Scientist: How does a small helical binder cover a site that mixes greasy side chains with charged ones and exposed backbone? The target is a DUF7344 domain-containing protein from Haloprofundus, and the minibinder has 67 residues.

The target sequence, possibly one domain of the protein, is: MSSVRTPLDAENEPTLTELFDALADERRRRILDAVERADPRLPVALLANALAPDDADEDDVRTLRVSLVHSHLPRLDDAGLLSYDRDDRVVSSTPTTTRALSVVDAGREVPR

The starting binder is: SNFTKEEAARVIQAGLEYLLSEAKAMTPEELDEALTGFARYSHSLDPGLDVAEVKREARAEVEKVLN

Computed backbone of the complex, before any changes:
Amino acid sequence: MSSVRTPLDAENEPTLTELFDALADERRRRILDAVERADPRLPVALLANALAPDDADEDDVRTLRVSLVHSHLPRLDDAGLLSYDRDDRVVSSTPTTTRALSVVDAGREVPR
Amino acid sequence: SNFTKEEAARVIQAGLEYLLSEAKAMTPEELDEALTGFARYSHSLDPGLDVAEVKREARAEVEKVLN
């Protein structure tokens, strides 16, 4: 156990501001949930299919994939909320993914 | 959206509680930025909420904890 309590300036740890900003979009919240539930590596194509509406055609899925590659995944990767390998087009969760989802999932843990 | 209003309210409350737990470790500038981020996040969960009002209310809650 480290005896030092000073916060580390880890490259992949978001500030609270960065966390809320990243989570302020419903699609980004759904992305994190899908990545957390997936195996260690989730191909972007599979992510796009998982996020697409049931009635989406191929053009709709392609448009979604483009927005993932160019907007959402880079933003989440920059914030450390997931790991995005641009060359292989795969995403992985990080320990920060789990922490972010604990904030979002609290509202979905409704007593039954 | 993916949330009912009741679910959104619970998620918003959880986000506030997380912010409150971190508030003592923040500078005033960091806190102001986090409150702005929280308000925008809350609006994304419930578009009927006013961002400025949420920020003002959340700041009041933080001040109760810090005092």
């Amino acid at each position: 156990m480290s005896s030092v309590r000073t916060p580390l300036d880890a490259e992949n740890e978001p500030t609270l501001t960065e966390l809320f900003d990243a989570l302020a979009d419903e699609r980004r919240r759904r992305i994190l949930d899908a990545v957390e539930r997936a195996d260690p590596r989730l191909p972007v194509a599979l992510l796009a299919n998982a996020l697409a509406p049931d009635d989406a055609d191929e053009d709709d899925v392609r448009t979604l994939r483009v927005s993932l590659v160019h907007s959402h995944l880079p933003r989440l990767d920059d914030a450390g909320l997931l790991s995005y390998d641009r060359d292989d087009r795969v995403v992985s969760s990080t320990p920060t993914t789990t922490r972010a989802l604990s904030v979002v999932d609290a509202g979905r843990e409704v007593p039954r | 959206s993916n949330f009912t209003k009741e679910e959104a309210a619970r998620v918003i409350q959880a986000g506030l509680e997380y912010l409150l737990s971190e508030a003592k470790a923040m500078t005033p500038e960091e806190l102001d930025e986090a409150l702005t981020g929280f308000a925008r996040y809350s609006h994304s969960l419930d578009p009927g909420l006013d961002v400025a009002e949420v920020k003002r209310e959340a700041r009041a809650e933080v001040e109760k904890v810090l005092n």

Colleague: It has to bury nonpolar surface without stranding polar groups away from water. All structures and outcomes here are computed, with each verdict coming from a prediction of the interface rather than an experiment. Each variant is compared with the parent, the best design so far.

Scientist: In a binder loop, N2 hydrogen-bonds to target E26. What does N2S do?

Colleague: Predicted binding is about the same, so N2 stays. The shorter serine only grazes E26, which suggests that the hydrogen bond contributes little.

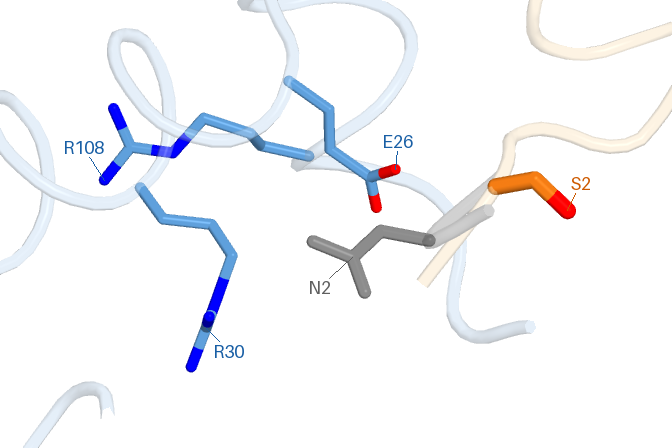
N2S, with the old side chain in gray, the new one in orange, and target E26, R30 and R108 in blue. Throughout, dashed lines are the polar contacts of just the one model drawn; a bond that most other predictions lack is treated as absent in the text.

Scientist: E33, in the binder's second helix, rests against target T17. How does E33L fare?

Colleague: The calculation has no real preference, and the parent stands. Leucine hardly reaches T17, and binder L19 loses contact with target F20. Neither contact seems decisive.

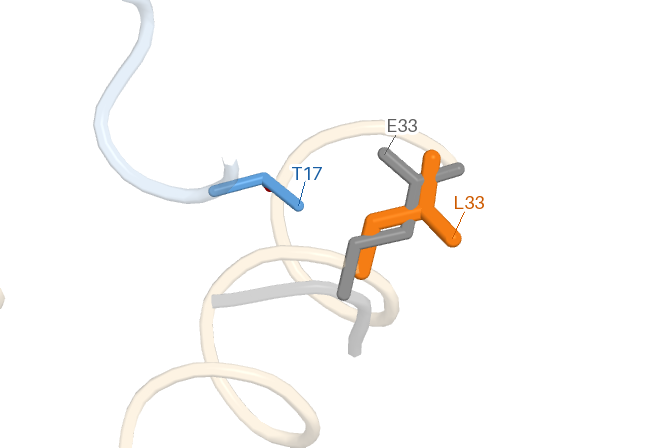
E33L beside target T17.

Scientist: And E33Q, at that same position against T17?

Colleague: Again there is little change, so E33 remains. Glutamine just brushes T17, binder E7 gains contact with target G107, and binder L19 leaves target F20. The charge at 33 appears dispensable.

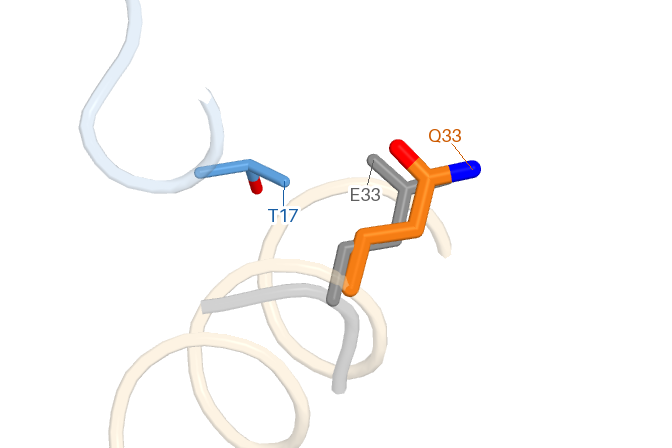
E33Q beside target T17.

Scientist: In the binder's first helix, E7 only skims target G107. What about E7M?

Colleague: It is disfavored by the calculation and dropped. Methionine makes equally faint contact, so the contacts don't explain the loss.

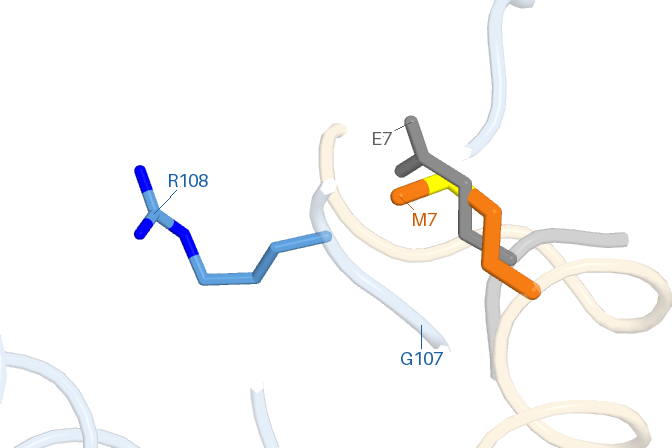
E7M with target G107 and R108.

Scientist: Binder L45, in the second helix, lightly brushes target R29. What happens with L45E?

Colleague: It is predicted to diminish binding greatly, and L45 is retained. No reliable bound arrangement emerges. Glutamate can pair with arginine, but here it may disrupt nonpolar packing that holds the helix in place.

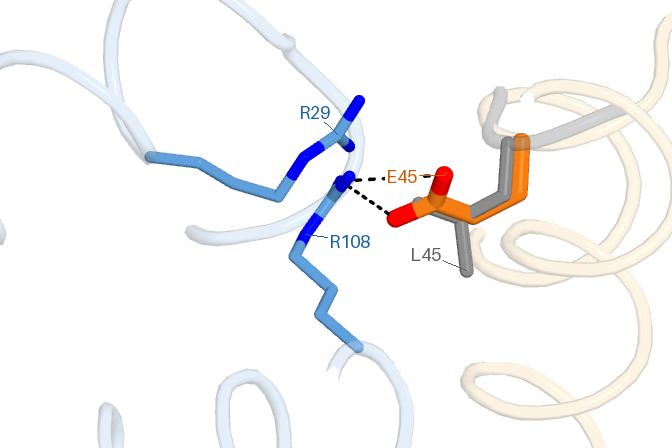
L45E with target R29 and R108.

Scientist: Back at binder E7, with its faint touch on G107, how does E7W do?

Colleague: The calculation disfavors it, so the parent is unchanged. Tryptophan lies against target G107 and hydrogen-bonds to its backbone, but binder F3, V11 and L19 lose their respective contacts with target R108, G107 and F20. Accommodating the large ring may cost more than it returns.

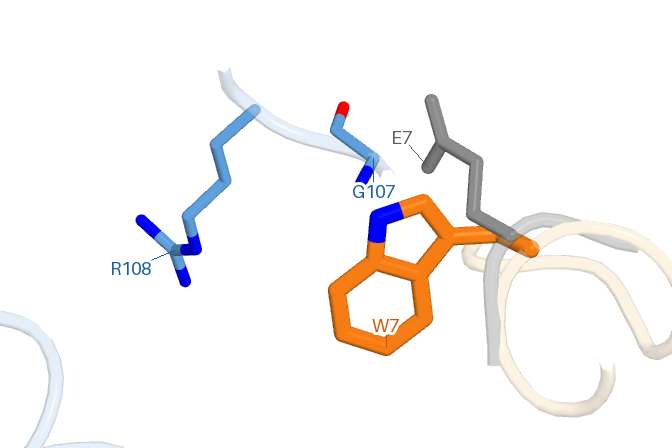
E7W with target G107 and R108.

Scientist: The binder's loop residue F3 leans on target R108. What does F3L give?

Colleague: Much the same predicted binding, and F3 stays. Leucine finds no lasting contact with the target, so the ring's contribution is probably small.

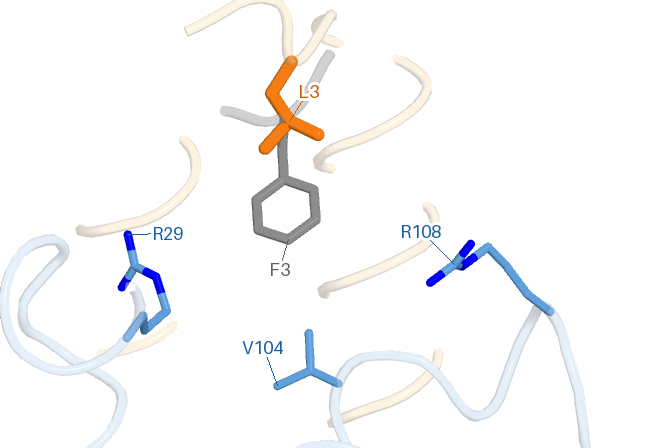
F3L with target R29, V104 and R108.

Scientist: G15, in the binder's first helix, is just within reach of target F20 and V103. And G15Y?

Colleague: That variant is strongly disfavored and set aside. The prediction cannot place the binder with confidence. Glycine has no side chain, and a likely explanation is that the helix runs too close to the target to admit tyrosine.

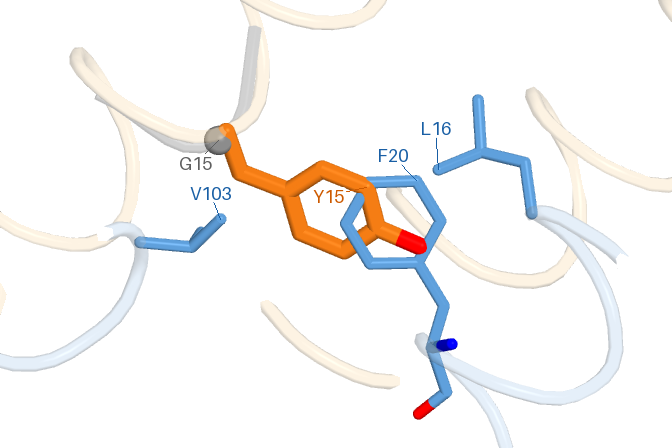
G15Y laid onto the parent's pose, with target L16, F20 and V103.

Scientist: What if binder E7, at the fringe of G107, takes the edit E7Q?

Colleague: The result is roughly level, and E7 is kept. Glutamine also skims G107, while binder E33 loses its packing against target T17. Set beside methionine and tryptophan, this suggests that position 7 prefers a polar side chain, charged or not.

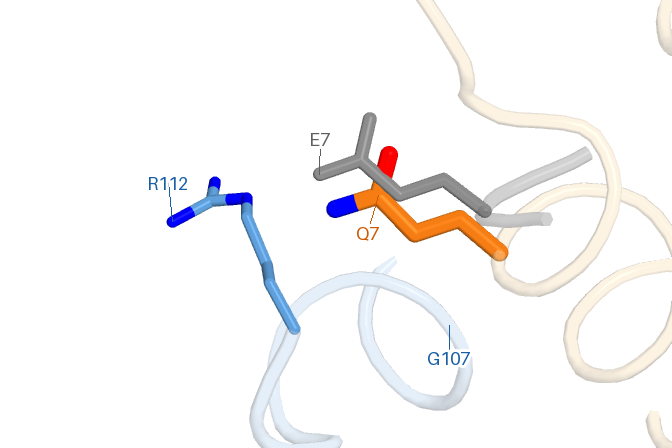
E7Q with target G107 and R112.

Scientist: F3E puts an acid where the binder's ring meets target R108. What follows?

Colleague: Predicted binding hardly moves, and the parent holds. Glutamate has no stable target partner. Binder R10 loses its hydrogen bond to the target G107 backbone, binder V11 leaves G107, and binder L19 leaves target F20. These contacts appear expendable, so the overlapping losses with E7W probably don't explain that result alone.

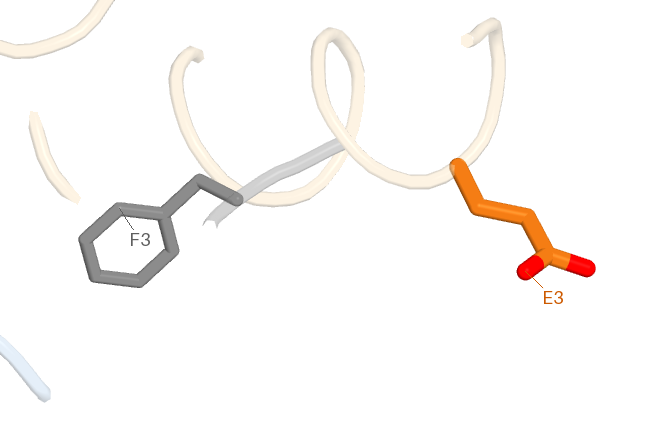
F3E with the old binder laid onto the new pose, and no target residue close enough to draw.

Scientist: Y41, in the binder's second helix, sits against target F20 and L23. How does Y41P fare?

Colleague: It is expected to diminish binding sharply and is discarded. The complex has no trustworthy predicted geometry. Proline removes the ring and lacks the backbone NH that a helix uses, so both packing and fold may suffer.

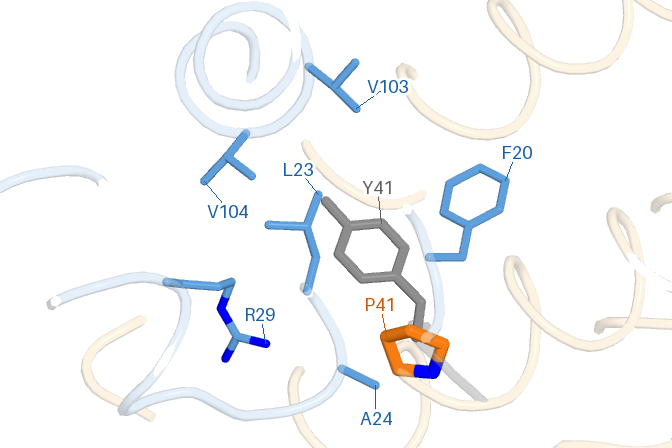
Y41P laid onto the parent's pose, with target F20, L23, A24, R29, V103 and V104.

Scientist: And Y41F, for that same tyrosine against F20 and L23?

Colleague: This is favored by the calculation and becomes the parent. Phenylalanine keeps both contacts and adds target V103. Binder E7 now packs against target G107, binder V11 trades G107 for V103, and binder Y18 loses V103. Removing the hydroxyl plausibly lets the ring settle among nonpolar groups without burying a polar one.

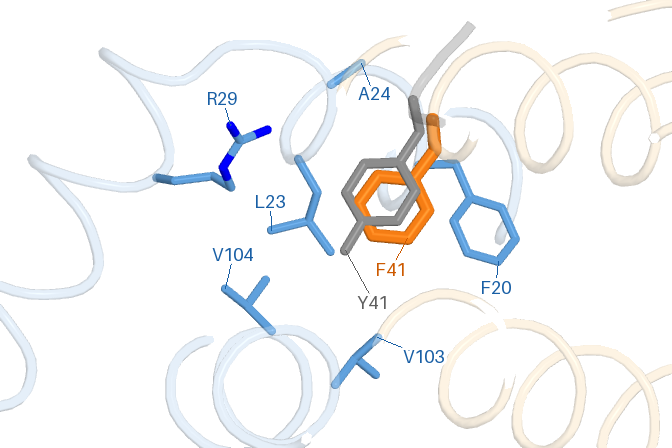
Y41F with target F20, L23, A24, R29, V103 and V104.

Scientist: In this parent, Y18 in the first helix contacts target L16, L19 and R99. What does Y18L do?

Colleague: It is predicted to boost binding, and is carried forward with Y41F. Leucine packs against target L16 alone, so added contact cannot be the reason. Perhaps a compact aliphatic side chain fits here with less crowding.

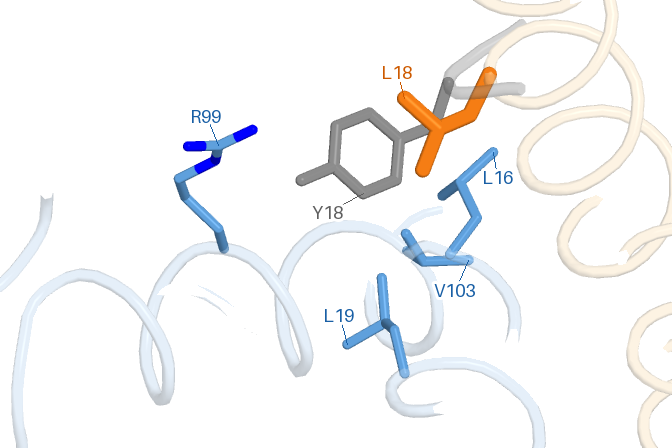
Y18L with target L16, L19, R99 and V103.

Scientist: Binder G37, in the second helix, scarcely meets target F20. What about G37A?

Colleague: The calculation favors it, and it joins the parent. Alanine nestles against target T17. Its methyl group may fill a small gap, and alanine generally stabilizes a helix better than glycine does.

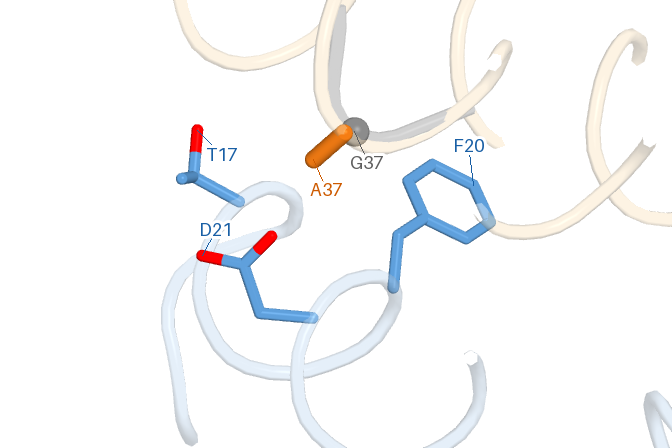
G37A with target T17, F20 and D21.

Scientist: Binder E33 now only grazes target T17. How does E33Q behave in this setting?

Colleague: It makes no appreciable difference to the prediction and is not adopted. Glutamine grazes T17 too, consistent with a position at the rim of the interface.

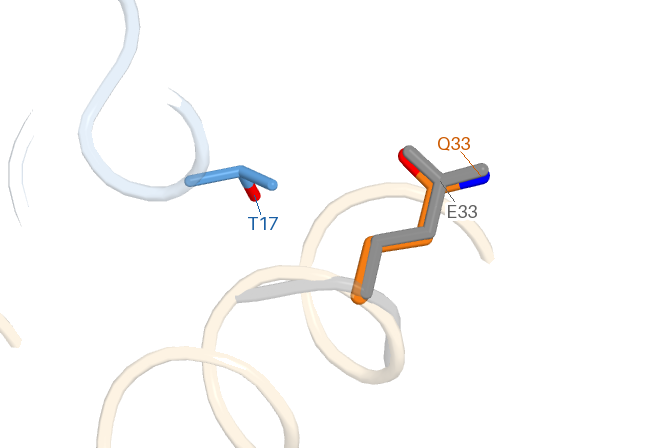
E33Q shown with target T17.

Scientist: And E33L, from that same glancing contact with T17?

Colleague: It is neither favored nor disfavored, so E33 stays. Leucine also barely reaches T17, and presumably buries too little surface to matter.

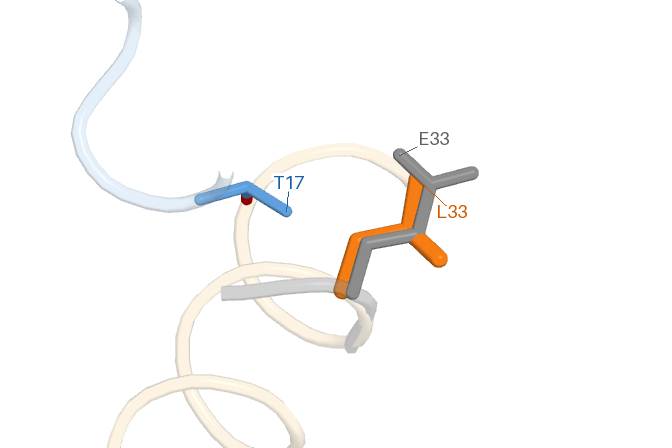
E33L shown with target T17.

Scientist: Which design comes out best overall?

Colleague: The one carrying Y18L, G37A and Y41F. The calculation favors it over the start by a wide margin, and its interface is confidently predicted.

Its sequence is: SNFTKEEAARVIQAGLELLLSEAKAMTPEELDEALTAFARFSHSLDPGLDVAEVKREARAEVEKVLN

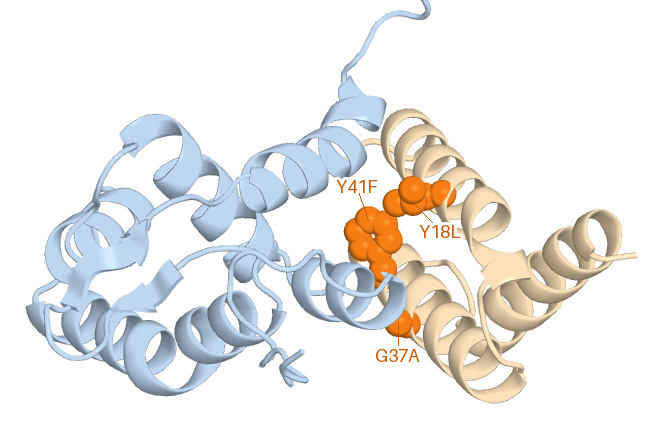
The whole final complex, with the target in pale blue, the binder in pale orange, and side chains that differ from the start as orange spheres.

Scientist: So what does this target want from a binder?

Colleague: The predictions favor a closely fitted nonpolar face. In the final model, binder F41 covers target F20, L23 and A24, and binder F38 also meets F20. Binder L18, L19 and M26 gather around target L16, while binder V11 lies against target V103 and V104. Polar links accompany these: binder R10 to the target G107 backbone, binder E22 to target R99, binder S44 to target R29, and the binder A34 backbone to target T17. None of those four positions is edited, so their individual worth is uncertain.

Where the variants do show a preference, it is for phenylalanine over tyrosine at binder position 41, leucine over tyrosine at 18, alanine over glycine at 37, and a polar residue at 7. Positions 2, 3 and 33 tolerate the replacements tried. The predictions favor keeping G15 and L45, and avoiding a bulky ring at 15, an acid at 45, proline at 41 and large nonpolar side chains at 7.